# Nanobody design against a DUF6471 domain-containing protein

The target is a DUF6471 domain-containing protein from Phenylobacterium.

Target sequence: MADAQTTEQVRGLLKAALAERRIDYRELASLLGRMGTPFSEAQVAERIDHGEITGAFFTLCCEAIGAPIIHLDF

Starting nanobody, numbered sequentially along the chain: QVQLVESGGGLVQAGGSLRLSCAASGSILQLFISGWYRQAPGKQRELVAAINPEGRIKYADSVKGRFTLSRDNAKNTVYLQMNSLKPEDTAVYYCNVAIWRNYWGQGTQVTVSS

In silico complex, binder last:
Amino acid sequence: MADAQTTEQVRGLLKAALAERRIDYRELASLLGRMGTPFSEAQVAERIDHGEITGAFFTLCCEAIGAPIIHLDF
Amino acid sequence: QVQLVESGGGLVQAGGSLRLSCAASGSILQLFISGWYRQAPGKQRELVAAINPEGRIKYADSVKGRFTLSRDNAKNTVYLQMNSLKPEDTAVYYCNVAIWRNYWGQGTQVTVSS
């Protein structure tokens, strides 16, 4: 994440993806656990609401909720 | 919110040039695949050029050698330099960022007269 504006934009994108799929933090934590990356609901909430969201964490969450980031062959 | 603002479209004679710009909010262009699509009347929207976070660029076969995509990370802007324009290039051109879905700008009309 390059700056505060970019961090907030990524947070907003992640929250929008969760809201669209009606997935709360409890369910997200469960989905992440099934992928082999255990987080408690509290850890998910802290990371998303108050922490910096790394590209890796963003990508992992999108994958967990069935909304993987779009790829093209280059 | 993903905000993409396009500019640079217009009317140009065949053989001419145009440069399209797309300014994004924040640094999202360097984090995700971005680029340009176009849609002519009665046709499906098609990829023109895309750039990935690593800086690799893909072009549609129909524009290779004539169009050049570039990204200015400091300005959060992606550019499409269109040279040797043909009437077949006439379309609405859309800036794109590909995250978990495609995000689009408003579109800018490019019209190439013969």

All structures and binding outcomes here are computed predictions, and none has been measured.

## The target's C-terminal tail and helical face

The first variant is N52E, in the binder's CDR2, where the asparagine rests against target F74. N52E is likely a setback for binding. The glutamate only grazes target L72 and F74, and binder I33 and A50 lose their hold on F74 as well. A charged side chain is probably a poor neighbor for this hydrophobic end of the target. The starting design remains the running best.

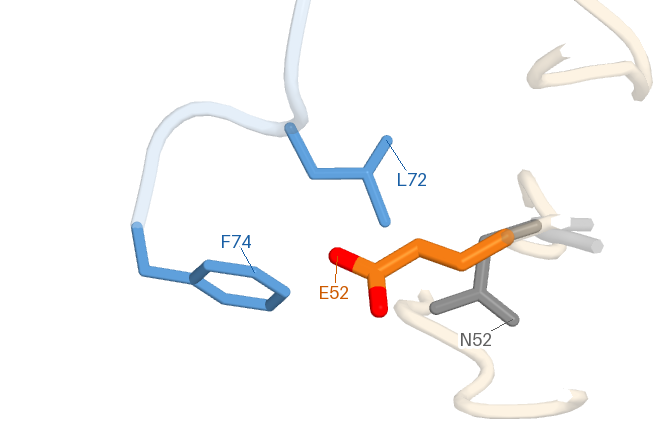
N52E beside target L72 and F74, with the old side chain in gray, the new one in orange and target residues in blue. Only one of the repeated predictions is pictured each time, with dashes for its possible hydrogen bonds; the discussion ignores those that don't recur across predictions.

F32W/W100F exchanges aromatics in two loops. In CDR1, F32 lies against target F58, while in CDR3, W100 touches target A17, C62 and A67. This binder is predicted to bind more strongly than the running best. W32 keeps F58 and reaches target L13, and F100 adds L13 and F58 to its predecessor's contacts, although binder S27 lets go of target T6. The new rings may cover this hydrophobic patch more completely, but neither can be credited alone. Both are carried forward.

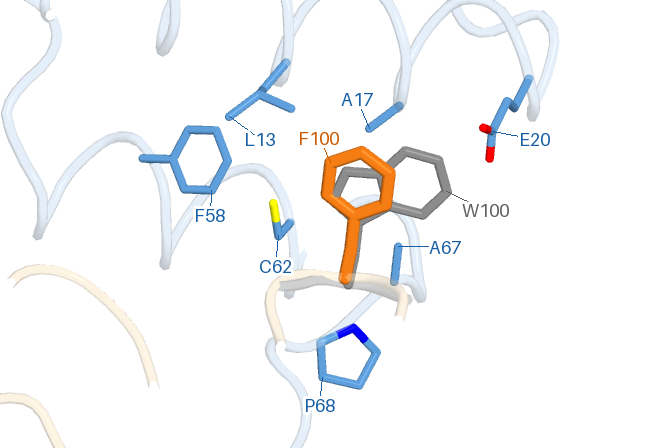
W100F among target L13, A17, E20, F58, C62, A67 and P68.

Next comes I33M/I99V. In CDR1, I33 sits against target L72 and F74. In CDR3, I99 touches target F58 and forms a backbone-to-backbone hydrogen bond with target I70. With this pair, the binder ends up binding much worse in the prediction, and no reliable complex emerges. Valine may leave a gap beside F58, or flexible methionine may fit the tail poorly, but the two effects cannot be separated. Both isoleucines stay.

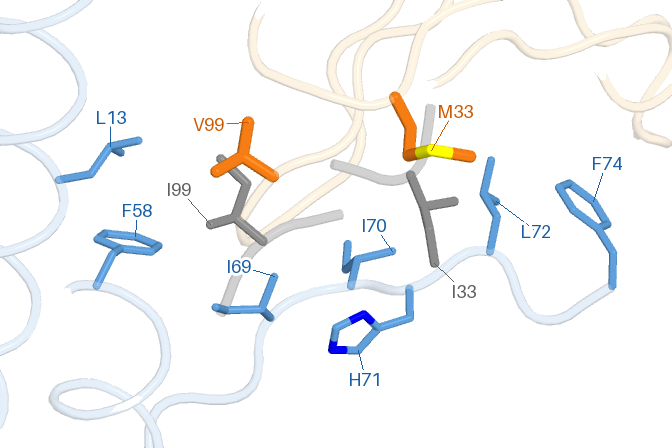
I33M and I99V with target L13, F58, I69, I70, H71, L72 and F74.

I51F enlarges a CDR2 residue that only brushes target F74. The predicted verdict is strongly detrimental, with the binder's placement left uncertain. So slight a contact does not explain the loss. This position usually points into a nanobody's own core, where a phenyl ring could distort CDR2, and I51 is retained.

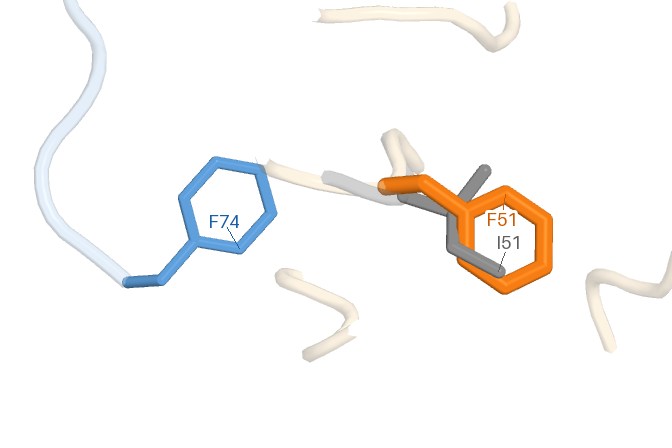
I51F near target F74, with the variant overlaid on the earlier design's pose.

L31V shortens a CDR1 side chain that leans on target M1. It is likely a major setback for binding, and the variant has no dependable pose. The contact with M1 seems too peripheral to account for this, so valine's branching next to the backbone may be altering the loop's shape. Leucine stays.

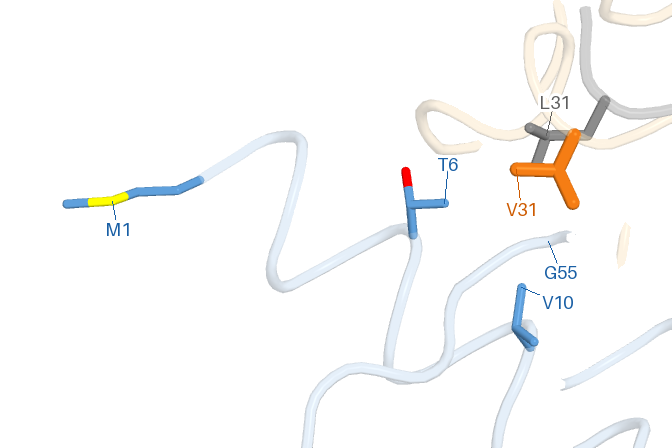
L31V with target M1, T6, V10 and G55.

## Along the helix from target Q9 to E20

R101D reverses the charge of a CDR3 residue that forms a salt bridge with target E20. This binder is expected to bind more weakly than the running best. The aspartate places its negative charge close to E20, and neighboring binder F100 loses contact with target L13. Repulsion between the acids is the likely cause, and the replacement is dropped.

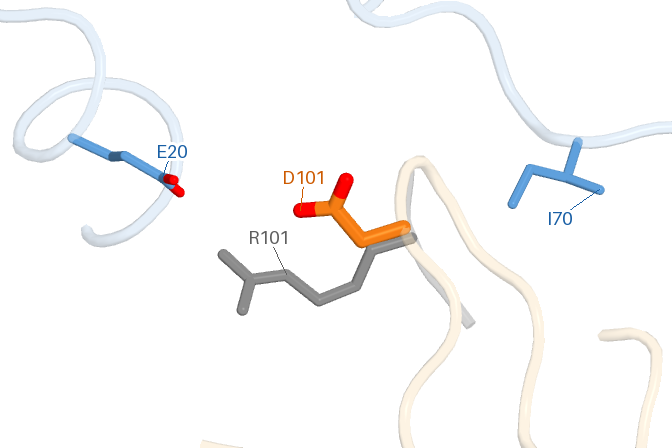
R101D near target E20 and I70.

N52Q/R101G changes both the binder asparagine lying on target F74 and the arginine paired with target E20. Here the modelled binder ends up binding far worse, without a credible docked position. Glycine could loosen CDR3, and the longer glutamine could crowd the target's tail. Either or both may be responsible, and neither is kept.

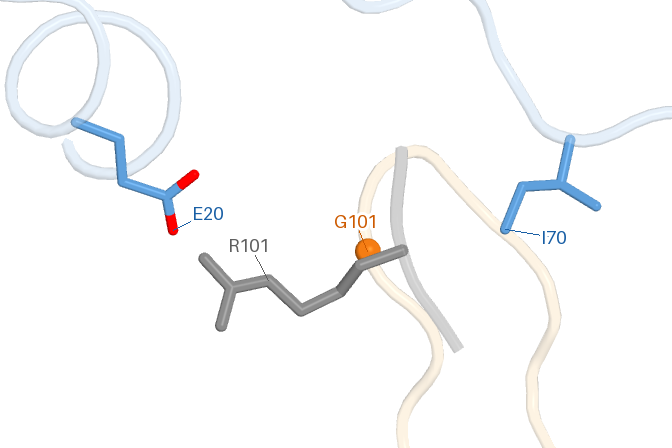
R101G near target E20 and I70, with the variant overlaid on the earlier design's pose.

G26T adds a side chain in CDR1, where the glycine makes only glancing contact with target Q5 and Q9. The computed verdict is severely detrimental. No trustworthy pose remains to show why, though threonine's branch next to the backbone may not suit the local loop shape or the space beside the helix. The running best is unchanged.

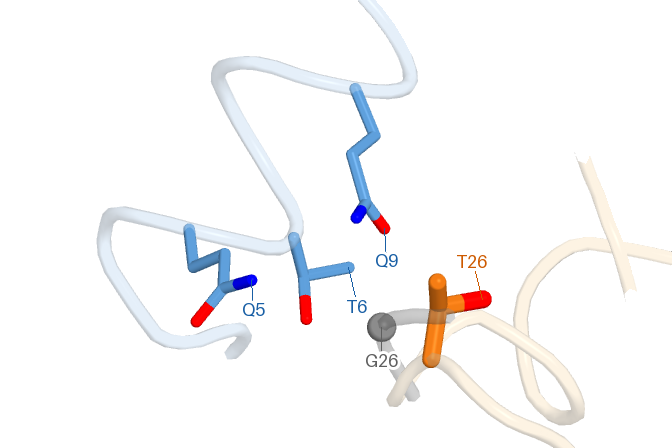
G26T beside target Q5, T6 and Q9.

F100Y adds a hydroxyl to the CDR3 ring that lies among target L13, A17, F58, C62 and A67. It is likely an improvement in binding. Tyrosine preserves all of that packing and gains a hydrogen bond to the backbone of L13. The hydroxyl appears to find a polar partner within an otherwise hydrophobic site, so the gain comes without sacrificing the ring's fit. Y100 joins the running best.

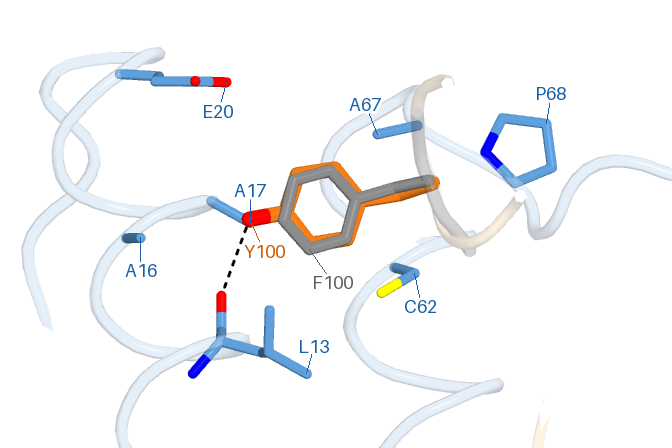
F100Y among target L13, A16, A17, E20, C62, A67 and P68.

G26R/I57Y enlarges two binder residues at the margins: G26 skims target Q5 and Q9, and I57, in CDR2, skims target F74. This binder is predicted to bind more weakly than the running best. R26 hydrogen-bonds to Q9 and lies along Q9 and target L13, while Y57 remains as marginal as the isoleucine. Meanwhile, binder S25 loses its backbone hydrogen bond to Q9, and binder Y100 and Y103 stop packing against L13. The arginine may be displacing more useful contacts, although a cost from Y57 cannot be excluded. The pair is discarded.

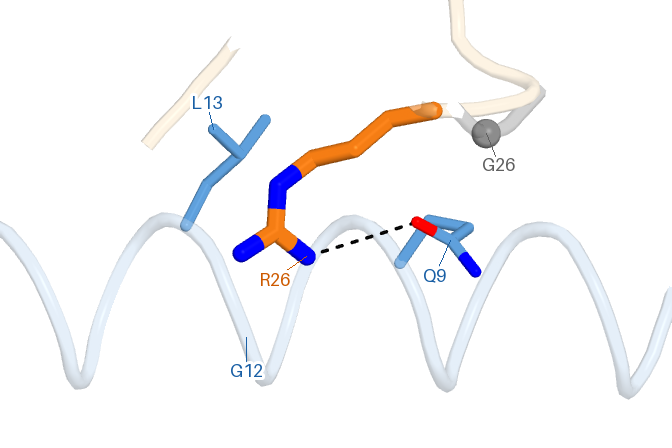
G26R with target Q9, G12 and L13, the earlier binder overlaid on the new pose.

## The tail and the flanks of CDR3

I33T puts a smaller, more polar residue where the binder's isoleucine touches target H71, L72 and F74. In the prediction, the binder ends up binding about as well as before. T33 retains only F74, and binder A50 slips off that ring, while binder W32 picks up contact with target L13. These shifts may offset each other, or the lost contacts may contribute little. I33 stays in the running best.

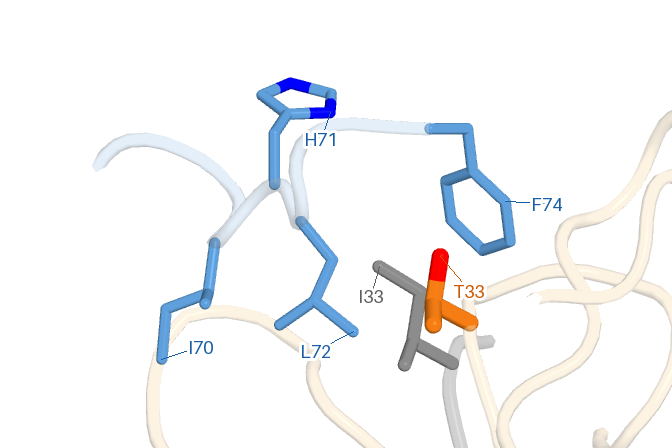
I33T beside target I70, H71, L72 and F74.

R101T swaps the binder's salt-bridge partner for target E20 for a short, neutral residue. The predicted verdict is inconsequential. Threonine merely brushes target I70, and binder S27 gains a backbone hydrogen bond to target T6. The salt bridge therefore looks dispensable, which suggests that R101D suffers from introducing an acid more than from removing the arginine. It also means that the missing bridge alone is unlikely to explain N52Q/R101G. With nothing gained overall, R101 is kept.

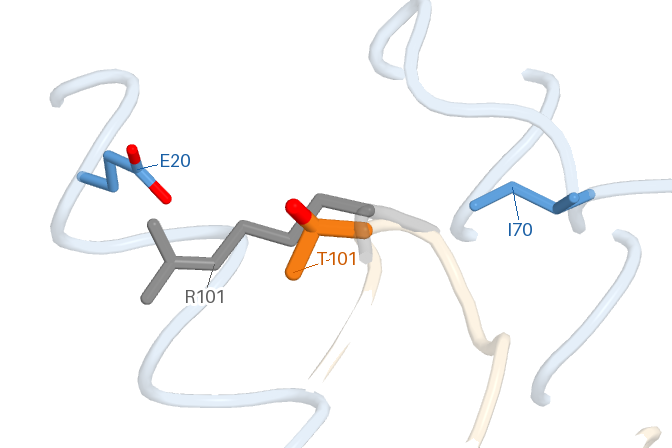
R101T near target E20 and I70.

Y103R replaces a CDR3 tyrosine that rests on target L13. This is likely a large setback for binding, and the binder no longer settles into a convincing complex. A flexible, charged side chain is presumably a poor substitute for a flat ring against leucine, and the ring may also support the base of the loop. Y103 stays.

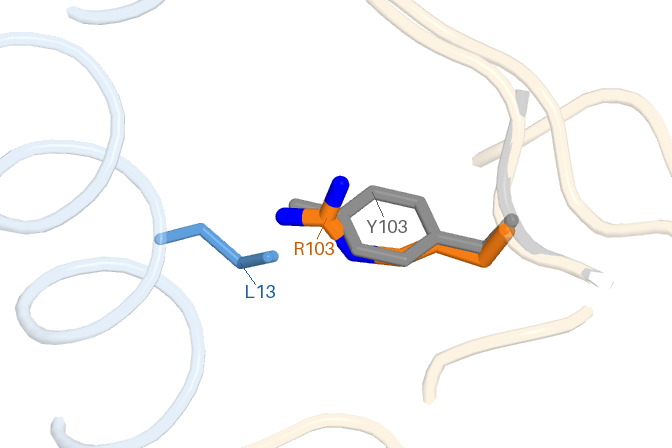
Y103R beside target L13, with the variant overlaid on the earlier design's pose.

I57L exchanges one aliphatic side chain for its isomer at the CDR2 position that grazes target F74. This binder is expected to bind about as strongly as the running best. Leucine is just as peripheral to F74, so the target probably has little way to distinguish them. The replacement is not adopted.

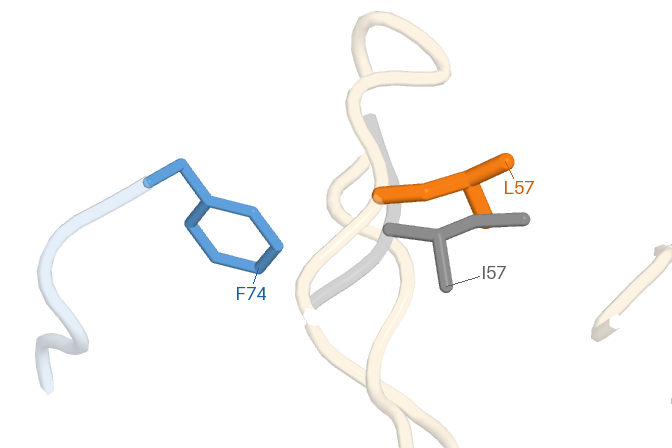
I57L near target F74.

## CDR3 and CDR1 against the helical face

I99G removes a CDR3 side chain that touches target L13 and F58, at the residue whose backbone pairs with target I70. The modelled binder ends up binding much worse and has no reliable pose. Glycine can still make backbone hydrogen bonds, but it offers no hydrophobic bulk and probably leaves the segment too mobile to pair well. This agrees with I33M/I99V, which also shrinks this side chain, though it does not prove valine responsible there. I99 is retained.

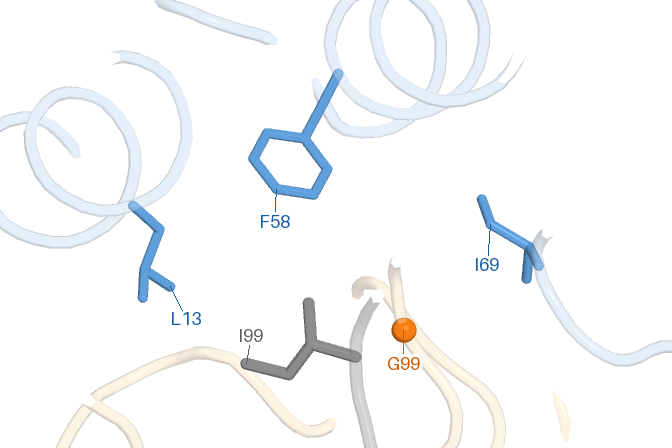
I99G with target L13, F58 and I69.

G26S places a small polar side chain at the CDR1 glycine that skims target Q5 and Q9. The computed verdict is beneficial. S26 nestles against target T6 and Q9 and hydrogen-bonds to Q9. Its neighbor, binder S27, now packs against T6 and hydrogen-bonds to it, including through the backbone, while binder S25 gives up its backbone bond to Q9. Serine seems small enough to fit while still reaching a polar partner. Threonine also has a hydroxyl, so its extra methyl group is the probable source of the difference. S26 is carried forward.

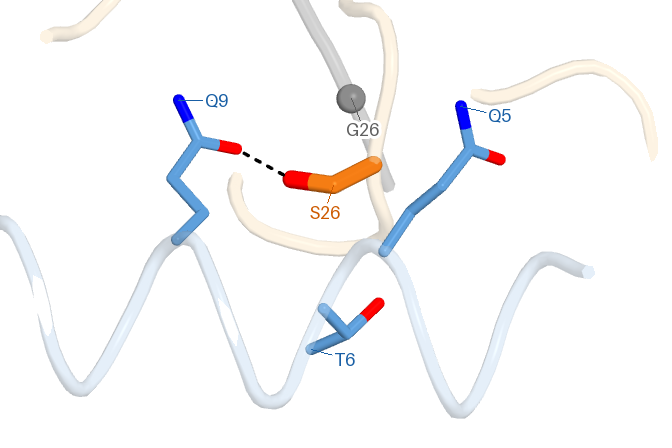
G26S beside target Q5, T6 and Q9.

Y100F/N102Q alters two CDR3 residues. Y100 hydrogen-bonds to the backbone of target L13 and packs among target L13, A17, F58, C62 and A67, whereas N102 hardly reaches target I70. The pair is likely a setback for binding. F100 loses the hydrogen bond and the contact with C62, binder I99 loses L13, and Q102 stays at the periphery. The earlier F100Y result points to the missing hydroxyl, although N102Q is not tested alone. Neither replacement is kept.

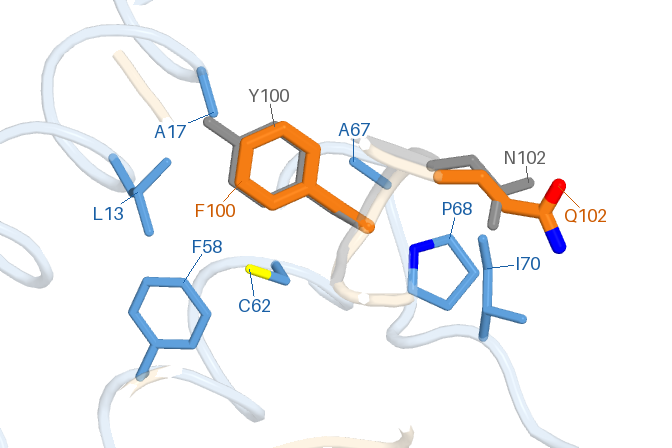
Y100F and N102Q with target L13, A17, F58, C62, A67, P68 and I70.

## The assembled interface

The best design overall differs from the start by G26S/F32W/W100Y. It is predicted to bind far better than the starting nanobody, and its interface is modelled with confidence.

Final sequence: QVQLVESGGGLVQAGGSLRLSCAASSSILQLWISGWYRQAPGKQRELVAAINPEGRIKYADSVKGRFTLSRDNAKNTVYLQMNSLKPEDTAVYYCNVAIYRNYWGQGTQVTVSS

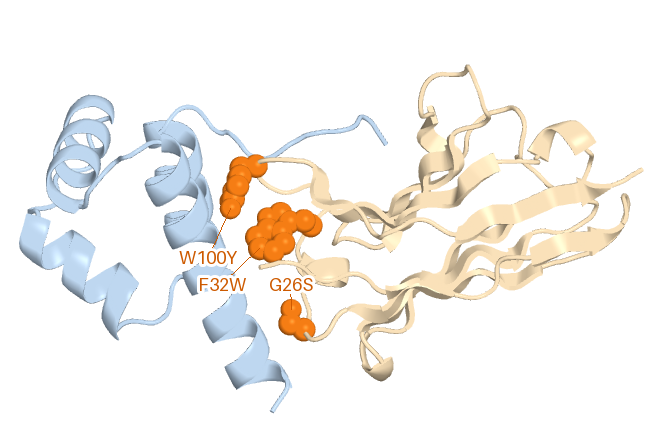
The final complex, with the target in pale blue, the binder in pale orange and side chains that differ from the start as orange spheres.

## What this target wants from a binder

The predictions favor hydrophobic coverage of the face formed by target L13, A17, F58, C62 and A67. Binder W32, I99, Y100 and Y103 supply it, and I99 also pairs with the backbone of target I70. Tyrosine is preferred at binder position 100, apparently because it combines ring packing with a hydrogen bond to the L13 backbone. W32 belongs to the best design, but its separate contribution is unknown. Variants that shrink I99 or put arginine at 103 fare very poorly.

Beside target T6 and Q9, the predictions favor small hydrogen-bonding residues, namely binder S26 and S27. Threonine at 26 is strongly disfavored, and arginine offers no benefit in the pairing tried. Near target E20, binder position 101 accepts arginine or threonine, but aspartate should be avoided.

At the tail, binder I33, A50, N52, R56 and K58 surround target F74, and K58 also hydrogen-bonds to the backbone of target D73. The predictions tolerate threonine at binder position 33 and leucine at 57, but disfavor glutamate at 52. They also favor leaving binder L31 and I51 alone: both have little contact with the target, yet the replacement tried at each carries a large predicted cost, possibly by disturbing the loops that present the binding residues.